User: The target is the DUF5678 domain-containing protein from Pseudanabaena.

Target sequence: MILNSLNQVRAIAIKTIVGTEKAIVFLGKTFVVDKAYKSLNDAIAGCKRDVDLGMAVLIAPDADQFKVWVSIPNEMI

Starting minibinder sequence: SRVEEKIRMAVFALKLLDKVADKAPEEIKREVKELIEDEMDYLEKYKNEITEETLDFLIQSVEFLIEELKSL

Predicted starting complex, target first:
Amino acid sequence: MILNSLNQVRAIAIKTIVGTEKAIVFLGKTFVVDKAYKSLNDAIAGCKRDVDLGMAVLIAPDADQFKVWVSIPNEMI
Amino acid sequence: SRVEEKIRMAVFALKLLDKVADKAPEEIKREVKELIEDEMDYLEKYKNEITEETLDFLIQSVEFLIEELKSL
Repeated sequence: MILNSLNQVRAIAIKTIVGTEKAIVFLGKTFVVDKAYKSLNDAIAGCKRDVDLGMAVLIAPDADQFKVWVSIPNEMI
Repeated sequence: SRVEEKIRMAVFALKLLDKVADKAPEEIKREVKELIEDEMDYLEKYKNEITEETLDFLIQSVEFLIEELKSL
């Protein structure tokens, strides 16, 4: 999924094994940032395997980059 | 061209998603409608430079969401 901005999604803080991380809630799913890329095409290529495996993925612009957000299972929250 | 054909496929998929979303819970329905607007605006703005790879990603993402909403 490609969003023009994250202004409409709900931001939360979640506690992970590496500490407190920013997450977003969208479409009843929780997403965390995976990687940032300089172009949309690089972001799409970077998440292709995850999407092919059936993961929910968001791509949204952030400043001069495109951030890939990946859904996490509720068991991992 | 294949790009133009895939743009029409993406638009059709978004229109189907819009109809399927009418039965979703209110918050999910609102979020889906906003996503559809964003995707339609993206297709219009970049129609002359969008790649087949980007269109494949959009279509796959919309089809996945349609299947999820149908299972509610």

Model: All structures and binding outcomes here are a model's predictions, and none is measured experimentally.

User: What does Phe64Asp, in the binder's third helix, do?

Model: It makes the design far less likely to bind, by the model. Phe64 only grazes the target's Gly54 and Ala56, and with aspartate no reliable complex is predicted. Those small residues offer no charge partner, so a carboxylate is probably costly there. The starting design remains the incumbent, the one each mutation builds on.

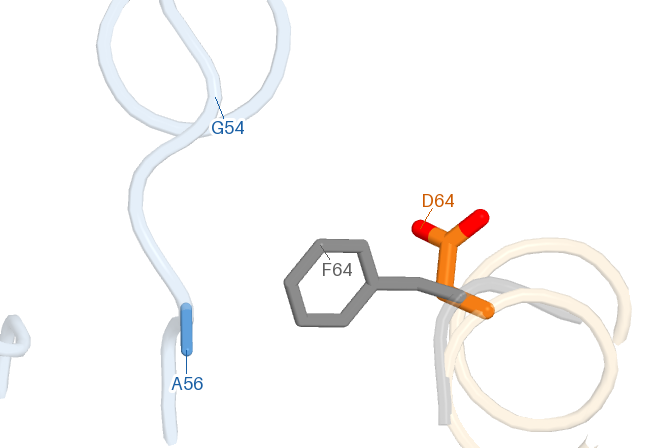
Phe64Asp, with the old side chain in gray, the new one in orange and the target's Gly54 and Ala56 in blue. Only one of the repeated predictions is pictured each time, with dashes for its possible hydrogen bonds; only those that persist from model to model count as bonds in the text.

User: And Asp41Pro, in the second helix?

Model: Predicted binding becomes less likely, so Asp41 stays. It has only a light contact with the target's Asn4, and the variant's placement is uncertain. Proline lacks the backbone amide hydrogen that helices use, so the cost may lie in a distorted helix.

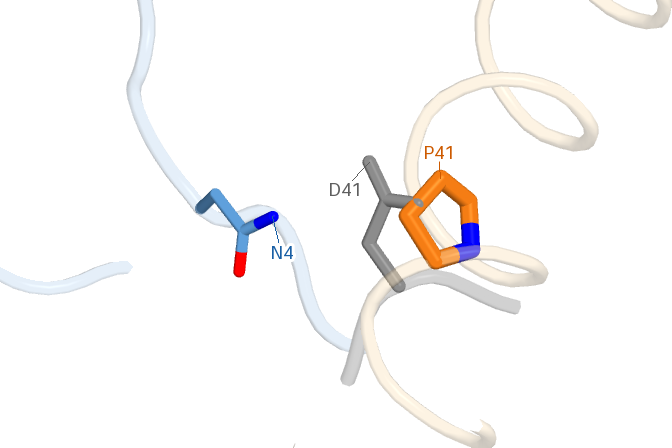
Asp41Pro beside the target's Asn4.

User: How about Val32Trp, earlier in that helix?

Model: The model finds this variant much less likely to bind. Val32 rests against the target's Leu27, whereas the tryptophan design has no dependable pose. A large indole may crowd a spot that fits a compact hydrophobic group. Valine is retained.

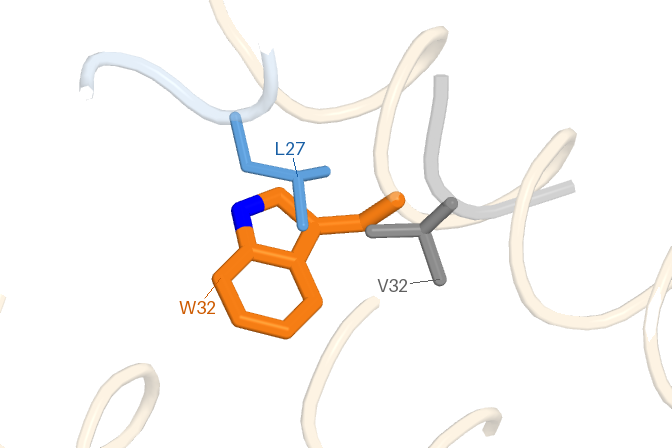
Val32Trp next to the target's Leu27.

User: What comes of Asp38Ala?

Model: The predicted chance of binding falls sharply, and the mutation is dropped. Asp38, in the second helix, lies against the target's Asn4. The alanine variant cannot be placed with confidence, perhaps because a methyl group leaves that asparagine without a polar partner.

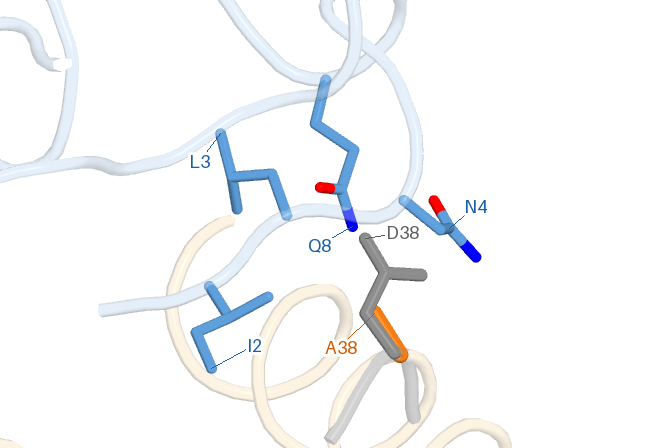
Asp38Ala with the target's Ile2, Leu3, Asn4 and Gln8.

User: What about Ser61Ile, in the third helix?

Model: Binding is far less likely in the model. Ser61 touches the target's Met1 and hydrogen bonds to its backbone. Isoleucine removes the hydroxyl and adds branched bulk, either of which could explain why no clear binding arrangement emerges. Serine stays.

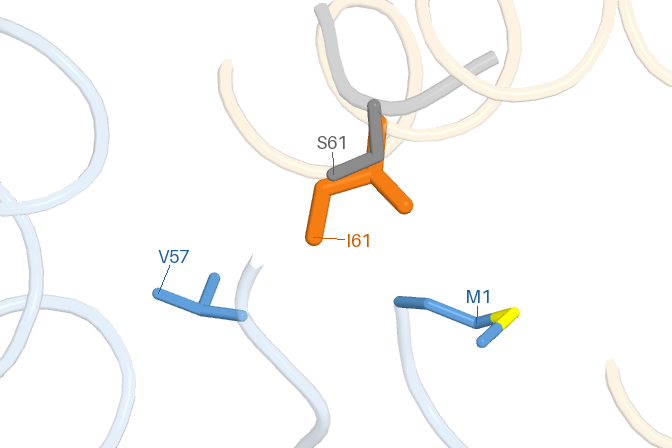
Ser61Ile near the target's Met1 and Val57.

User: How does Leu35Phe fare?

Model: It is predicted to be much less likely to bind and is set aside. Leu35, in the middle of the second helix, leans on the target's Met1. Phenylalanine is also hydrophobic, yet yields no trustworthy pose, which suggests its rigid ring fits the space poorly.

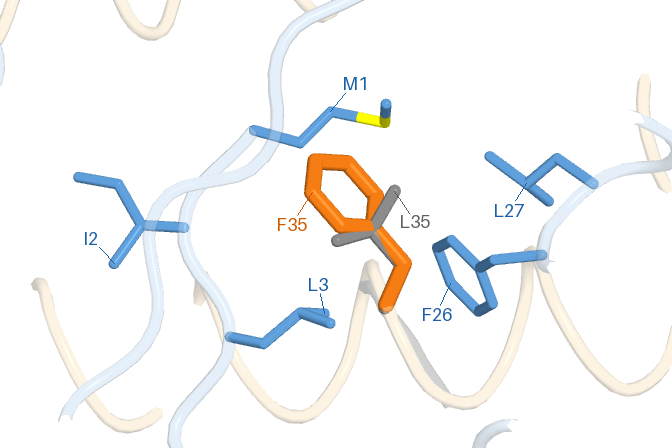
Leu35Phe laid onto the earlier design's pose, with the target's Met1, Ile2, Leu3, Phe26 and Leu27.

User: And Glu68Trp, near the end of the third helix?

Model: By the model, the odds of binding drop steeply. Glu68 forms a salt bridge with the target's Lys29, which tryptophan cannot make, and the variant's docking is unresolved. Lost charge is a plausible cause, though this round also adds bulk. The incumbent is unchanged.

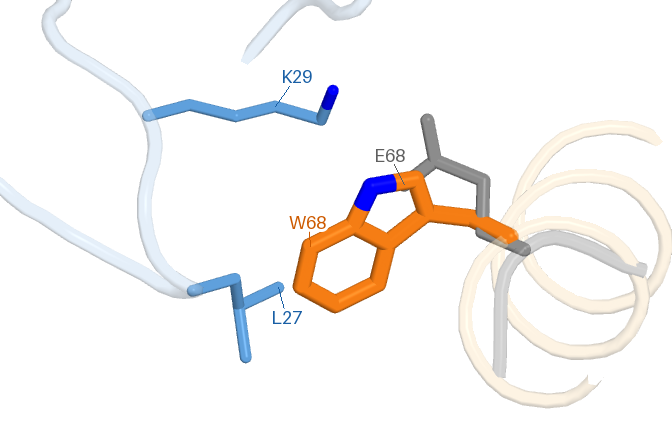
Glu68Trp superimposed on the earlier design's pose, with the target's Leu27 and Lys29.

User: What happens with Tyr42Phe, in the second helix?

Model: The design is more likely to bind, by the model, and becomes the incumbent. Tyr42 contacts the target's Leu40, while Phe42 reaches both Leu40 and Ile2. The binder's Leu35 also picks up the target's Leu3. Removing the hydroxyl probably lets the ring settle more comfortably among these aliphatic side chains, with no polar group to satisfy.

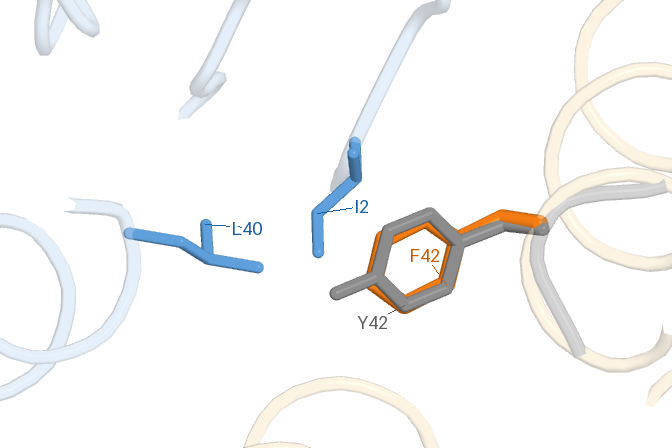
Tyr42Phe with the target's Ile2 and Leu40.

User: What does Glu39Asn do, a turn away?

Model: It lowers the predicted likelihood of binding, so Glu39 is kept. Both side chains hydrogen bond to the backbone of the target's Ile2. Elsewhere, the binder's Leu35 gains contact with the target's Phe26, and binder Asp38 and Gln60 gain hydrogen bonds to target Asn4 and Asp52, respectively. These contacts do not explain the decline.

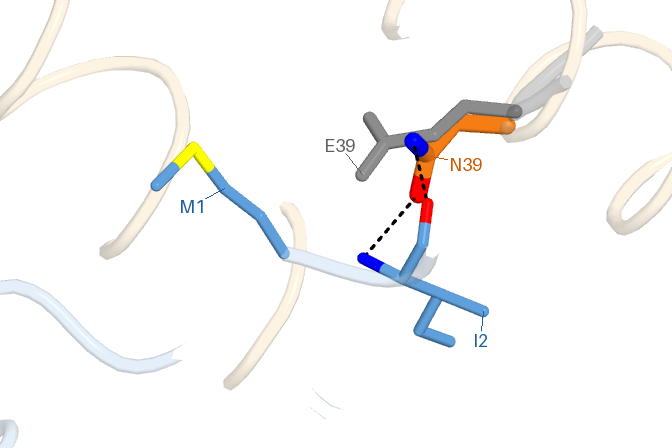
Glu39Asn beside the target's Met1 and Ile2.

User: How about Glu68Gln?

Model: This design is far less likely to bind, according to the model. Glutamine is close to glutamate in size but cannot form the salt bridge to the target's Lys29, and no convincing complex appears. Together with the tryptophan result, this points to negative charge as the important feature. Glu68 remains.

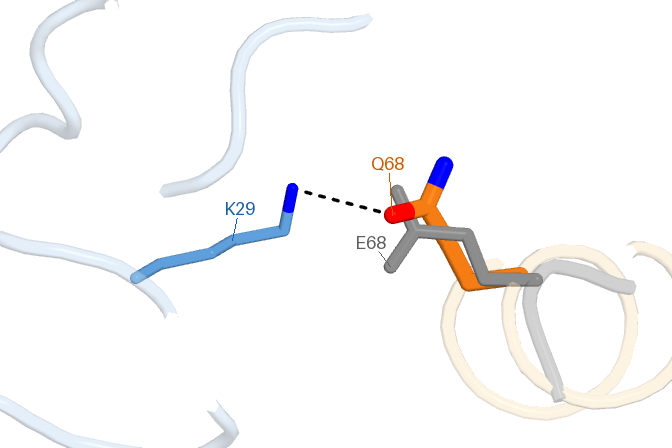
Glu68Gln and the target's Lys29.

User: And Glu39Asp?

Model: The model rates it about as likely to bind as the incumbent, which stays. The shorter aspartate loses the hydrogen bond to the backbone of the target's Ile2 and merely brushes that residue. That bond therefore seems dispensable in this design.

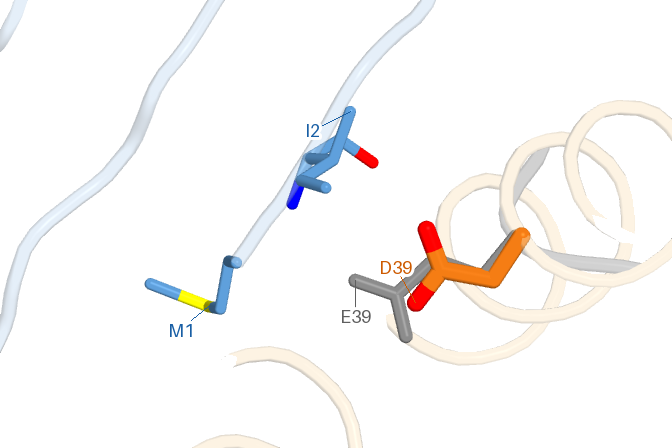
Glu39Asp near the target's Met1 and Ile2.

User: What is the result of Glu53Trp, early in the third helix?

Model: Modelled binding is much less likely, and the mutation is discarded. Glu53 hardly reaches the target's Ile44, while tryptophan lies against Ile44 and Ala45. The binder's Leu35 trades target Leu3 for Phe26, binder Asp38 gains hydrogen bonds to target Asn4, and binder Phe57 loses target Met1. The new packing may come at the expense of the hydrophobic fit around the target's N-terminus.

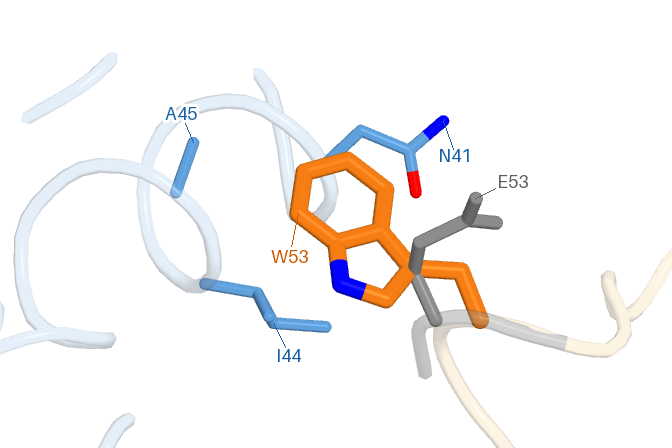
Glu53Trp with the target's Asn41, Ile44 and Ala45.

User: What about Phe64Ile?

Model: Binding becomes more likely in the model, making this the incumbent. Where phenylalanine only skims the target's Gly54, isoleucine nestles against Gly54, Met55 and Ala56. Hydrogen bonds appear from binder Asp38 to target Asn4 and from binder Gln60 to target Asp52. Binder Thr54 loses its hydrogen bond to target Asn41, and binder Leu35 leaves target Leu3. A branched nonpolar group appears to suit this loop better than a flat ring or a charged aspartate.

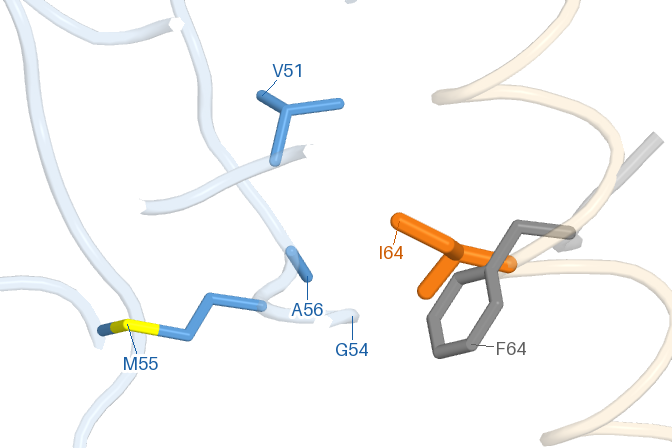
Phe64Ile among the target's Val51, Gly54, Met55 and Ala56.

User: How does Leu35Phe behave in this incumbent?

Model: Again the model makes it far less likely to bind. Leucine's contact with the target's Met1 gives way to an uncertain pose. The same result in two backgrounds supports the idea that shape matters here as well as hydrophobicity. Leu35 is kept.

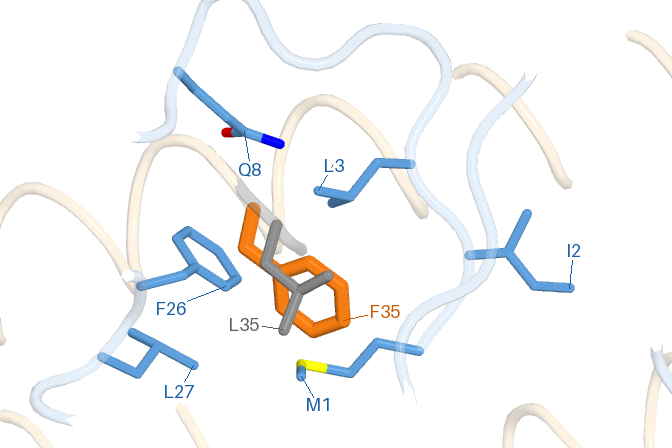
Leu35Phe with the target's Met1, Ile2, Leu3, Gln8, Phe26 and Leu27.

User: And Glu39Asn in this incumbent?

Model: This time the design is predicted more likely to bind, and Asn39 is carried forward. It keeps glutamate's packing and backbone hydrogen bond with the target's Ile2 and adds contact with Met1. Binder Leu17 now meets target Met1, and binder Leu35 reaches target Leu3 and Leu58. Packing is lost between binder Glu31 and target Leu27, and between binder Phe57 and target Ile2.

Only Phe64Ile separates this round from the earlier Glu39Asn round, so the effect seems to depend on context. With Ile64 present, the shorter, neutral amide may let the helices close around the target's N-terminus.

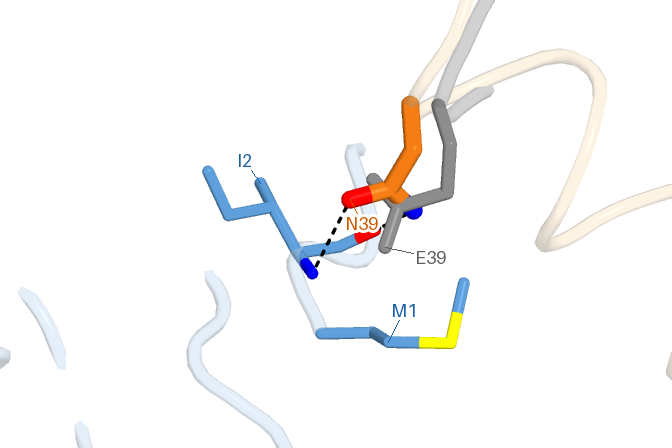
Glu39Asn alongside the target's Met1 and Ile2.

User: What does Val62Ala do, in the third helix?

Model: It raises the modelled likelihood of binding and joins the incumbent. Both valine and alanine touch the target's Met1, but now the binder's Leu14, in the first helix, does too. Binder Phe57 also gains target Val57. The binder's Ile28, Leu35 and Gln60 give up contacts with the target's Gly28, Leu58 and Asp52, respectively. The smaller side chain probably makes room for the methionine between the helices.

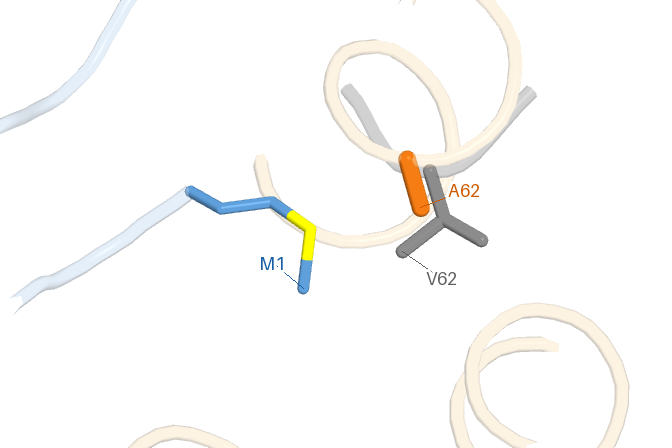
Val62Ala next to the target's Met1.

User: How about Gln60Arg, in the same helix?

Model: The predicted chance of binding is essentially unchanged, so Gln60 stays. Either residue lies against the target's Val51, presumably through its hydrocarbon stem. Although the target's Asp52 is nearby, no salt bridge with the arginine is predicted.

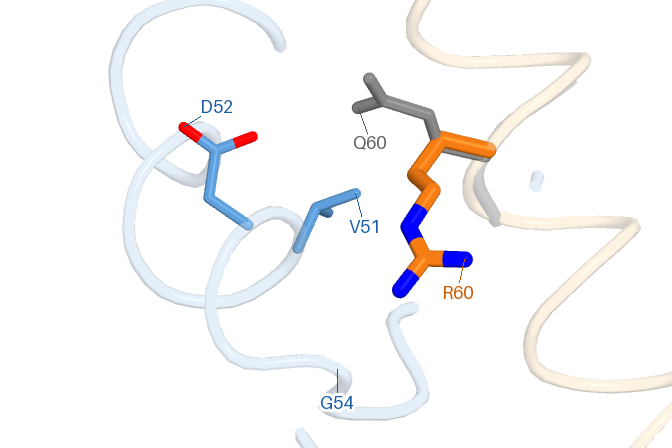
Gln60Arg with the target's Val51, Asp52 and Gly54.

User: What comes of Ile28Gln, early in the second helix?

Model: The variant is less likely to bind, by the model, and is not kept. Both residues contact the target's Leu27. Binder Leu35 and Gln60 regain target Leu58 and Asp52, but binder Phe57 and Ala62 lose target Val57 and Met1. A polar amide is probably a poorer neighbour for leucine, and the more distant losses may contribute.

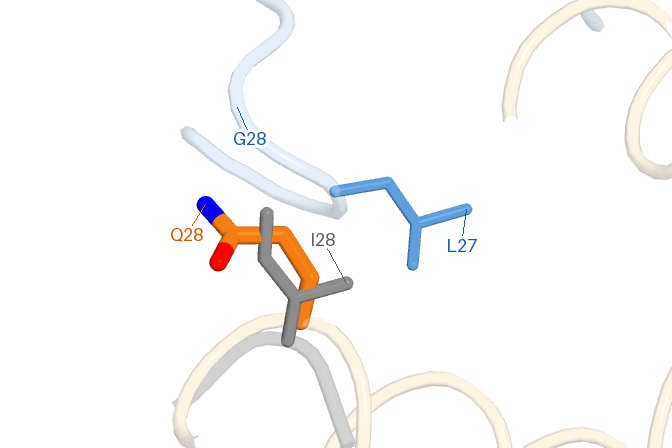
Ile28Gln beside the target's Leu27 and Gly28.

User: And Ile36Val, further along that helix?

Model: Binding is about equally likely in the prediction, and the incumbent holds. Neither side chain makes a consistent contact with the target. The binder's Ala62 slips off the target's Met1, but trimming a carbon at position 36 seems to be tolerated.

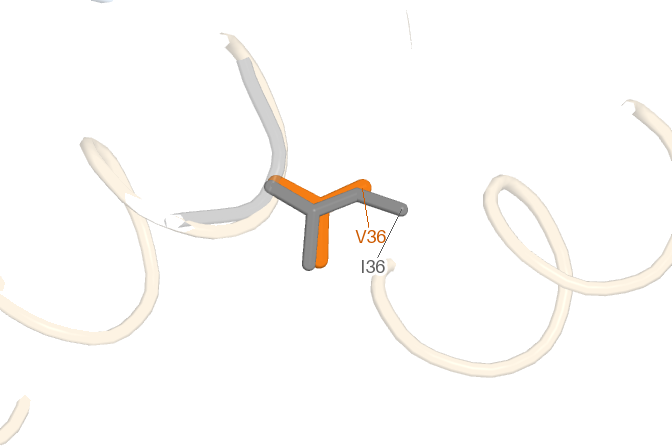
Ile36Val, with no target residue close enough to be drawn.

User: Which design comes out best overall?

Model: The one carrying Glu39Asn + Tyr42Phe + Val62Ala + Phe64Ile, which the model finds far more likely to bind than the starting design.

Final sequence: SRVEEKIRMAVFALKLLDKVADKAPEEIKREVKELIEDNMDFLEKYKNEITEETLDFLIQSAEILIEELKSL

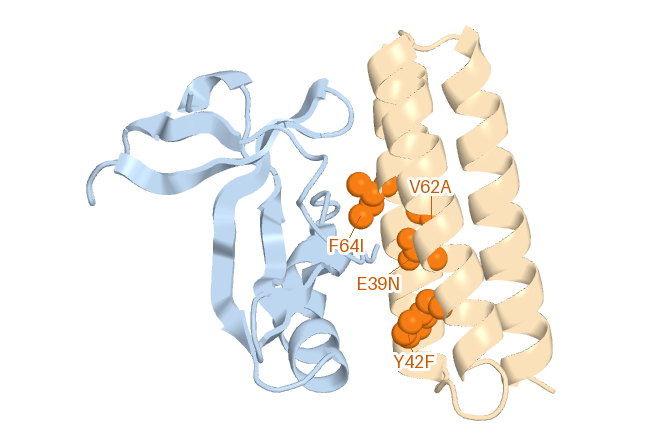
The whole final complex, with the target in pale blue, the binder in pale orange and the side chains that differ from the start as orange spheres.

User: What does this target want from a binder?

Model: The predictions favor a snug hydrophobic pocket for the target's Met1, lined by the binder's Leu14, Leu17, Leu35, Phe57 and Leu65, with a small alanine at 62. Polar binder residues hold the adjoining chain: Ser61 hydrogen bonds to the backbone of target Met1, Asn39 to that of Ile2, and Asp38 to Asn4. Asparagine at 39 is favored only once Ile64 is present.

Around that pocket, the model prefers nonpolar side chains of matching shape. The binder's Phe42 covers the target's Ile2 and Leu40, binder Ile28 and Val32 meet target Leu27, and binder Ile64 fits the target's loop from Gly54 to Ala56. Binder Phe57 also spans the target's Ile44, Cys47, Val51, Val57 and Ile59, though no mutation tests it. Position 68 appears to need a negative charge facing the target's Lys29.

On the binder, the predictions argue against tryptophan at 32 or 53, phenylalanine at 35, isoleucine at 61, alanine at 38 and proline at 41. They also disfavor glutamine at 28, aspartate at 64 and a neutral residue at 68. Extra contacts alone are an unreliable guide, and each mutation kept here makes a side chain modestly smaller while preserving its broadly polar or nonpolar character.